Fitting a minibinder to a DnaD domain-containing protein

A surface that mixes oily side chains with polar groups poses a problem for any binder. Burying the oily parts is favorable, but a polar group cut off from water generally needs a new hydrogen-bond partner. The largely helical site on this DnaD domain-containing protein from Bacteroidota is such a surface, and a 63-residue minibinder meets it with its second and third helices and the loop between them. All structures and outcomes here are computer predictions, and none has been checked by experiment.

Target sequence: MELFPPLSGFYQAIADDARIGSTHISIYMALLQQWNINGGKNPVEIERILIMKAAKINARHTYNKCINELHEFGYILYEPAPNGSINSRIFLNKCEM

Starting binder: SLTLRSVVEEVRRYARENPPRDAIDILTEGFQAFADARRREGKSLDSKLAKEALKLFIEAVEA

The two are predicted to dock like this:
């Protein structure tokens, strides 16, 4: 079985990235699970509350900080929901060959 | 107590004993369970340990 491109690429990238901690990893893994449910395709529509529950995050501030950092650092493309929609869109970065 | 080695073994056992499942579900569920158990025990999950756990879970599923 070949590793999934987003997961193997994510691990290789974060190995030396001191900015990435356990909360970032928990969120990314929860996003990856939703990507998998979506048939392995980008973009993935996510609900913040469900991702927080899967990642065992109790504070919305912590979630917001870490998901925006994942976007800022280039691990995902995060498009927050417009105008009160509960669904945001996430693009998981492709693993390079 | 719930150690990294014990969670790795549980992930490996789960992958063997269940019908074919997507490896992502196994990896995600294992990582979140490990992180949650450490939180419930009052232990931190620093970045080094989290990265090692992720590596070992990937290896366990690939075995």
């Amino acid at each position: 079985m070949e590793l999934f491109p987003p997961l193997s690429g994510f691990y290789q990238a974060i190995a030396d990235d001191a900015r990435i901690g356990s909360t970032h990893i928990s969120i990314y893994m929860a996003l990856l699970q939703q990507w998998n449910i979506n048939g392995g395709k980008n973009p993935v529509e996510i609900e913040r509350i469900l991702i927080m529950k899967a990642a065992k995050i109790n504070a919305r501030h912590t979630y917001n900080k870490c998901i925006n950092e994942l976007h800022e650092f280039g691990y995902i493309l995060y498009e927050p929901a417009p105008n009160g929609s509960i669904n945001s869109r996430i693009f998981l970065n492709k693993c390079e060959m | 107590s719930l150690t990294l080695r014990s969670v790795v073994e549980e992930v490996r056992r789960y992958a063997r004993e269940n019908p074919p499942r997507d490896a992502i579900d196994i990896l995600t569920e294992g990582f979140q369970a490990f992180a949650d158990a450490r939180r419930r025990e009052g232990k931190s999950l620093d970045s080094k340990l989290a990265k090692e756990a992720l590596k070992l879970f990937i290896e366990a599923v690939e075995a």

Each round mutates the running best, initially the starting binder, and is compared against it.

What happens on changing the binder's Thr28 to Val? This second-helix threonine rests against target Met29 and Gln33 and hydrogen-bonds to the Met29 backbone. The modelled interface is essentially unchanged. Valine, similar in shape but lacking the hydroxyl, touches both residues, suggesting that the bond is dispensable.

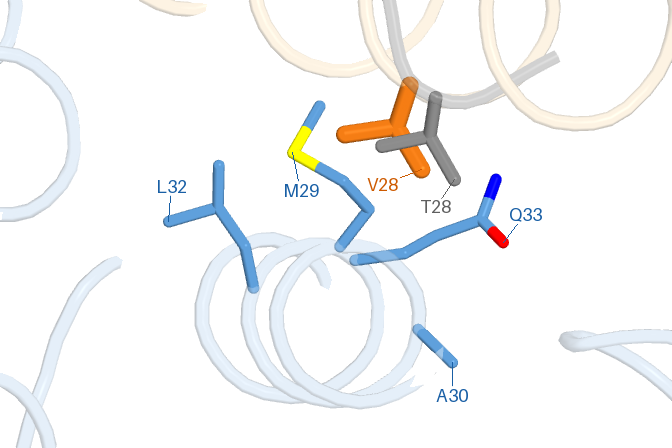
Thr28 to Val, with the old side chain gray, the new one orange, and target Met29, Ala30, Leu32 and Gln33 blue. In every panel, a dashed line is a polar contact in that particular model; the description keeps to bonds found in a majority of the models.

How does Thr28 to His fare in that same spot beside target Met29 and Gln33? Again the modelled interface holds level. Histidine hydrogen-bonds to target Gln33 and the Ala54 backbone, but binder Gln32 and Arg39 lose bonds to the target backbone, perhaps cancelling the gain.

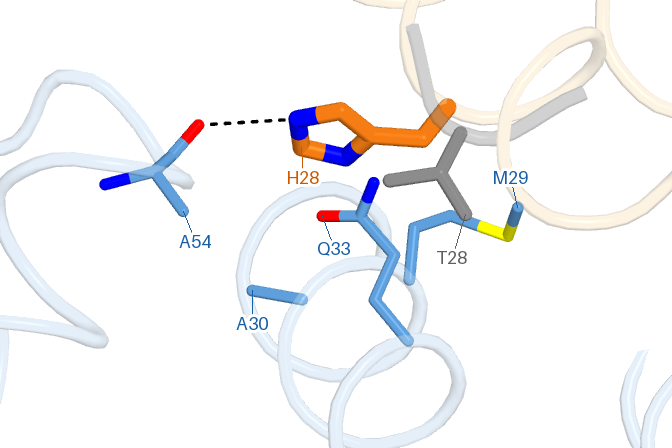
Thr28 to His, beside target Met29, Ala30, Gln33 and Ala54.

What about Thr28 to Met together with Arg39 to Glu? Both original residues bond to the target backbone, threonine at Met29 and arginine at Lys56. The pair makes little difference to the modelled interface. Methionine spreads over target Met29, Ala30, Gln33 and Ala54, while glutamate finds no lasting partner. The mutations could each be neutral or could offset one another.

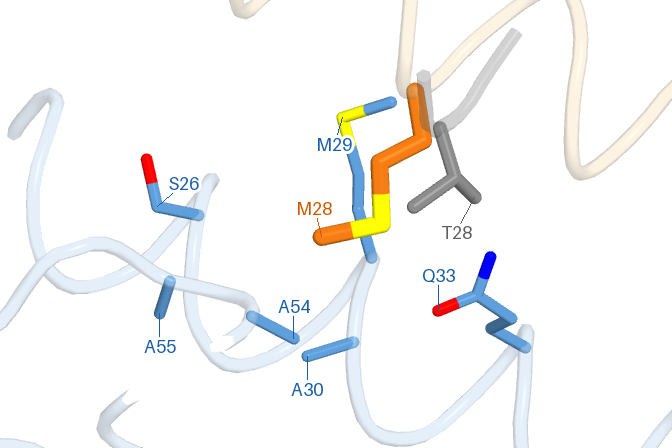
Thr28 to Met, among target Met29, Ala30, Gln33 and Ala54.

On the third helix, what does Leu54 to Phe do? The leucine lies against target Tyr11 and Met29. The modelled interface deteriorates. The ring keeps those neighbors and adds target Leu7, Phe10, Ile14 and Ile25, so the extra contacts may reflect crowding.

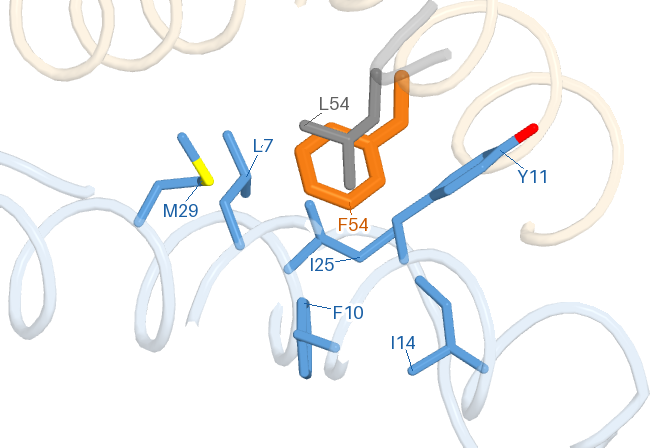
Leu54 to Phe, with target Leu7, Phe10, Tyr11, Ile14, Ile25 and Met29.

Does Thr28 to Ile suit the threonine's place against target Met29 and Gln33? Here the modelled interface deteriorates. Isoleucine also reaches target Leu32, while binder Ile24 loses touch with that residue and target Trp35. Since valine and the larger histidine are tolerated, isoleucine's particular shape may be displacing its neighbor.

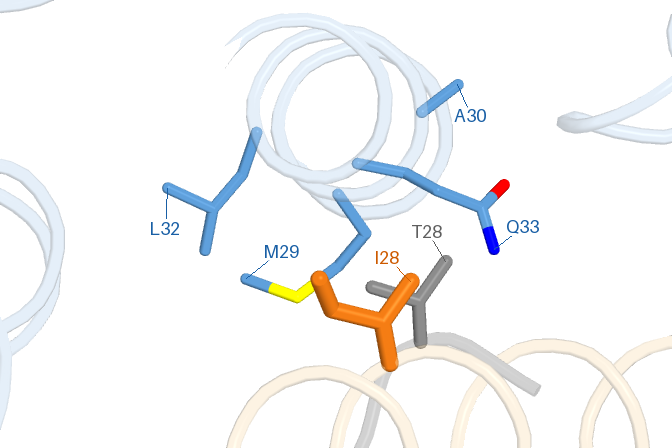
Thr28 to Ile, near target Met29, Ala30, Leu32 and Gln33.

What follows from Leu45 to Arg in the binder's loop? Leucine leans on target Ser22 and hydrogen-bonds to it through its own backbone. The modelled interface deteriorates sharply. The variant cannot be placed reliably on the target, so its contacts are unknown, but a long, charged side chain may unsettle the loop.

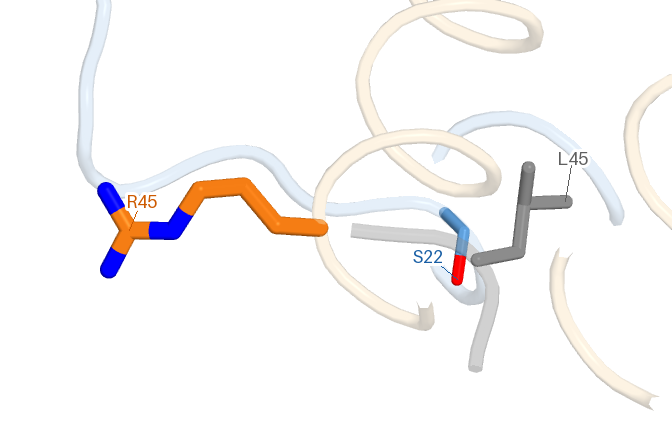
Leu45 to Arg near target Ser22, with the variant laid onto the earlier design's pose.

Does Asp36 to Asn, which removes a negative charge touching target Lys56, make a difference? The modelled interface stays much as it was. Asparagine keeps the contact, which suggests that charge at this second-helix position contributes little.

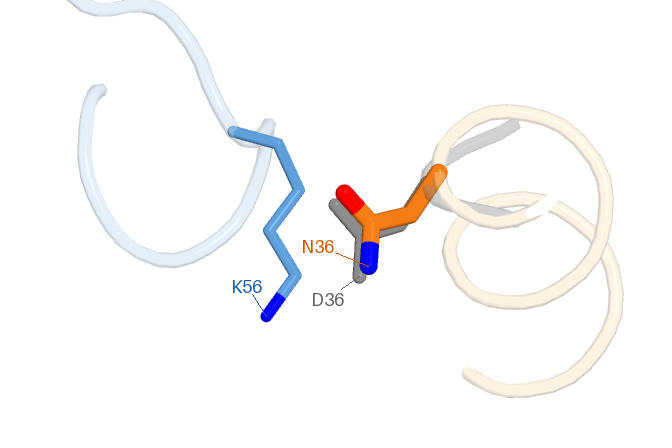
Asp36 to Asn, next to target Lys56.

How does the third helix take Lys51 to Arg? Lysine contacts target Ile14 and hydrogen-bonds to the backbones of Ile14 and Asp17. The modelled interface deteriorates. Arginine keeps those bonds and adds one to the target's Ile20 backbone. Its broader tip may fit less comfortably, though the contacts offer no clear explanation.

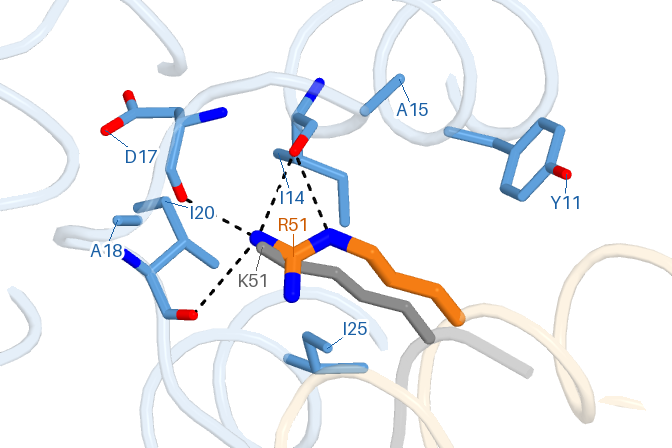
Lys51 to Arg, with target residues including Ile14, Asp17 and Ile20.

What comes of pairing Phe31 to Val with Ala35 to Leu on the second helix? Phenylalanine covers target Ile25 and Ser26, and alanine just grazes Ser26. With both mutations, the modelled interface deteriorates. Neither replacement makes more than glancing contact, and binder Leu45 loses its bond to target Ser22. The missing ring or the added bulk near the loop could be responsible.

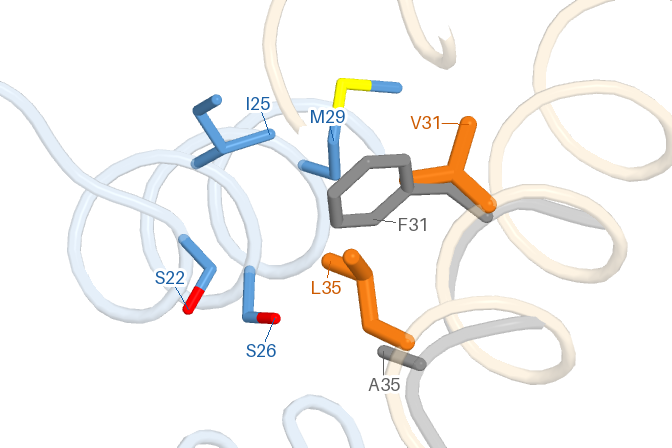
Phe31 to Val and Ala35 to Leu, facing target Ser22, Ile25, Ser26 and Met29.

What about Ala23 to Tyr combined with Asp25 to Asn? Near the start of the second helix, alanine touches target Phe4 and aspartate hydrogen-bonds to target Gln33. The modelled interface improves greatly, and both mutations enter the running best. Asparagine keeps the Gln33 bond, while tyrosine has no consistent contact in this model, so the contacts leave the gain unexplained. Removing a partly buried charge might help, but neither mutation can be credited alone.

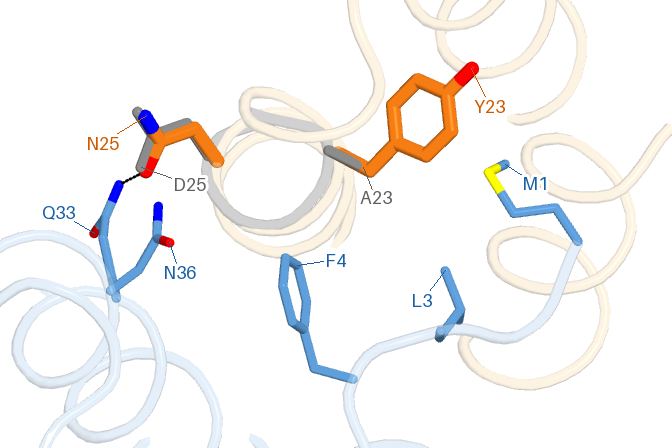
Ala23 to Tyr and Asp25 to Asn, with target Met1, Leu3, Phe4, Gln33 and Asn36.

What is the effect of Leu27 to Val, a little further along that helix? Leucine only brushes target Leu3, Leu7 and Met29. The modelled interface improves, and Val27 is carried forward. Valine settles against target Leu7, as does binder Ile24, and binder Phe31 reaches target Met29. The shorter side chain probably lets these hydrophobic surfaces fit together more closely.

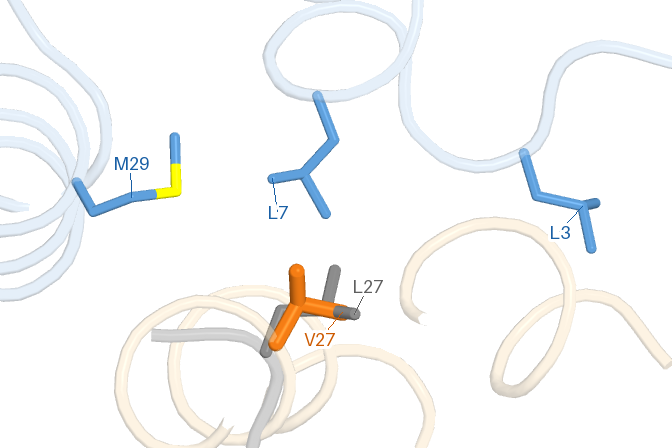
Leu27 to Val, beside target Leu3, Leu7 and Met29.

How does Ser47 to Val play out? This third-helix serine makes light contact with target Ile20 and Gly21. The modelled interface deteriorates. Valine presses on Gly21, and binder Gln32 moves its hydrogen bonding from target Ser26 to Gln33. A branched group so near the target backbone may shift how the binder sits.

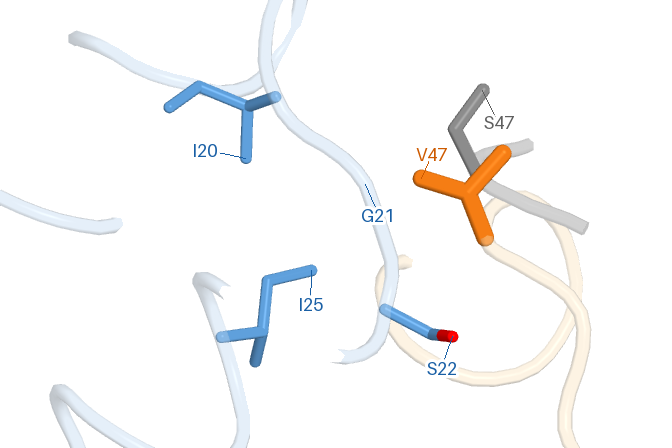
Ser47 to Val, near target Ile20, Gly21, Ser22 and Ile25.

One helical turn away, what does Ala50 to Thr do where alanine meets target Ser22? The modelled interface deteriorates here too. Threonine additionally touches target Ile25, while binder Ile24 loses target Trp35 and binder Gln32 again swaps bonding partners. The space may have room for little more than a methyl group.

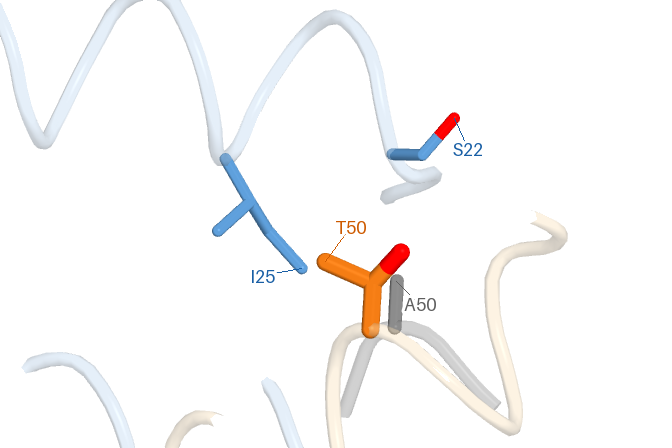
Ala50 to Thr, against target Ser22 and Ile25.

What happens with Gln32 to Lys on the second helix? Glutamine hydrogen-bonds to both the side chain and backbone of target Ser26. The modelled interface shows no real change. Lysine only skims target Gln33 and Ala54, while binder Asp36 forms a salt bridge with target Lys56. Either that compensates, or the glutamine's bonds add little.

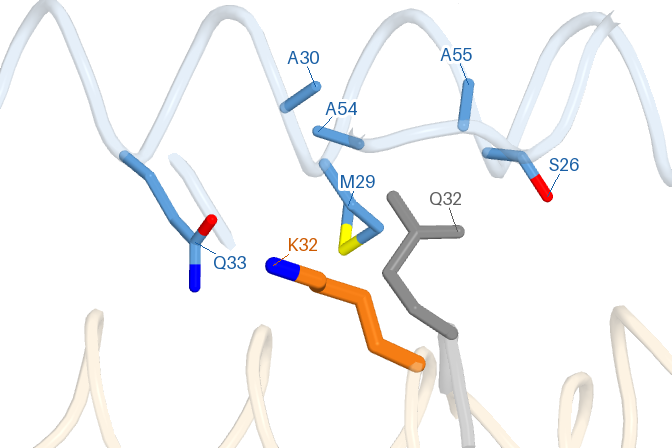
Gln32 to Lys, with target residues including Ser26, Gln33 and Ala54.

How do Tyr23 to Leu and Glu29 to Asp fare together? In the current running best, tyrosine rests on target Phe4 and glutamate scarcely reaches target Gln33. The modelled interface deteriorates. Leucine still meets Phe4 and aspartate bonds to Gln33, but binder Ile24 loses target Leu7. That lost packing may matter, though either mutation could be the cause.

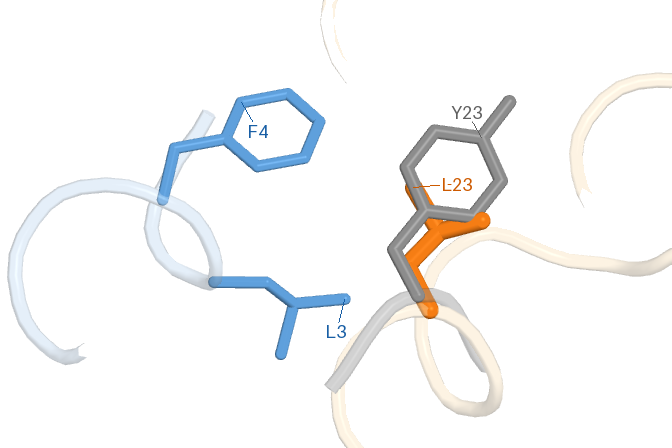
Tyr23 to Leu, beside target Leu3 and Phe4.

What does Gln32 to Met do, giving up the bonds to target Ser26 for a flexible nonpolar chain? The modelled interface remains about level. Methionine lies across target Met29, Ala30, Gln33 and Ala54, and this packing seems to be worth roughly what it replaces.

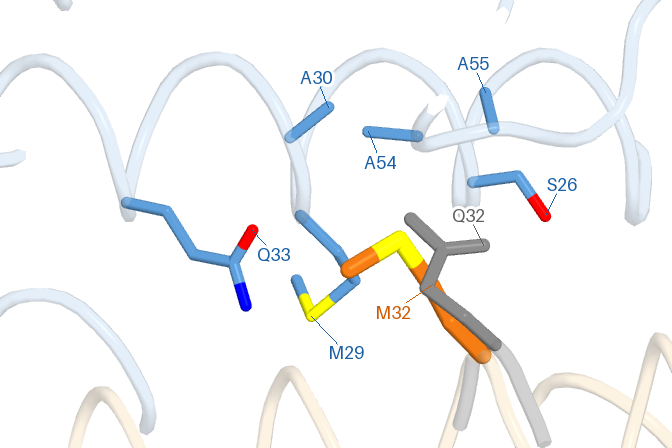
Gln32 to Met, among target Ser26, Met29, Ala30, Gln33 and Ala54.

And Gln32 to Ile, which exchanges the same Ser26 bonds for a branched nonpolar chain? The modelled interface improves, and Ile32 joins the running best. Isoleucine nestles among target Ser26, Met29, Ala30, Ala54, Ala55 and Lys56. Binder Asn25 also gains a bond to target Asn36, and binder Ser47 to the target's Ile20 backbone. Since methionine brings no gain, isoleucine's compact shape probably matters alongside its oiliness.

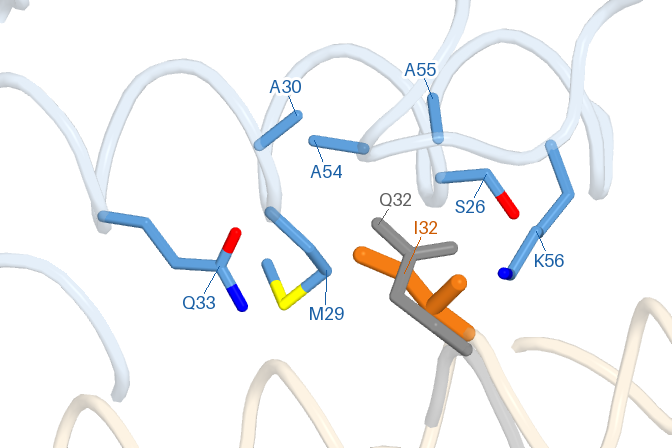
Gln32 to Ile, among target Ser26, Met29, Ala30, Ala54, Ala55 and Lys56.

The best design overall carries Ala23 to Tyr, Asp25 to Asn, Leu27 to Val and Gln32 to Ile. Its modelled interface is confidently predicted and greatly improved over the start.

Final binder: SLTLRSVVEEVRRYARENPPRDYINIVTEGFIAFADARRREGKSLDSKLAKEALKLFIEAVEA

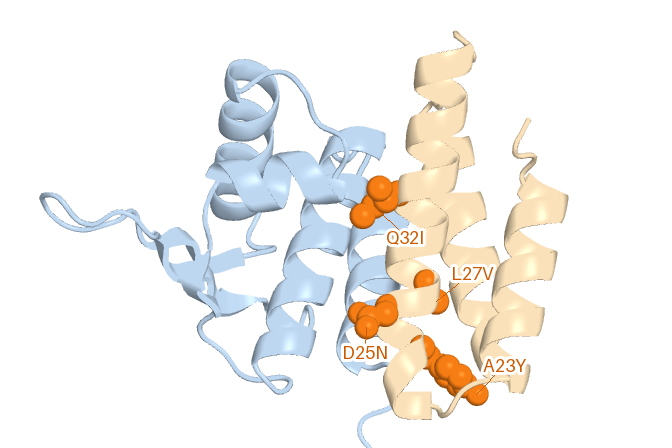
The whole final complex, with the target pale blue, the binder pale orange and the side chains that differ from the start as orange spheres.

For this target, the predictions favor a hydrophobic face with carefully sized side chains. On the binder's second helix, that means Ile24 against target Leu7, Leu32 and Trp35, a short Val27 against Leu7, an aromatic Phe31 over Ile25 and Met29, and a branched Ile32 beside Ala30 and Ala54. Binder Leu54 and Ile58 extend this face along the third helix. Binder Tyr23 and a neutral Asn25 are favored as a pair, while Ser47 and Lys51 supply hydrogen bonds to the target backbone. Binder position 28 accepts several side chains, though not isoleucine, and position 36 needs no charge.

The predictions disfavor the bulkier replacements tried at binder positions 47, 50, 51 and 54, even when they add contacts. Above all, they favor keeping the loop's Leu45 against target Ser22 and avoiding arginine there.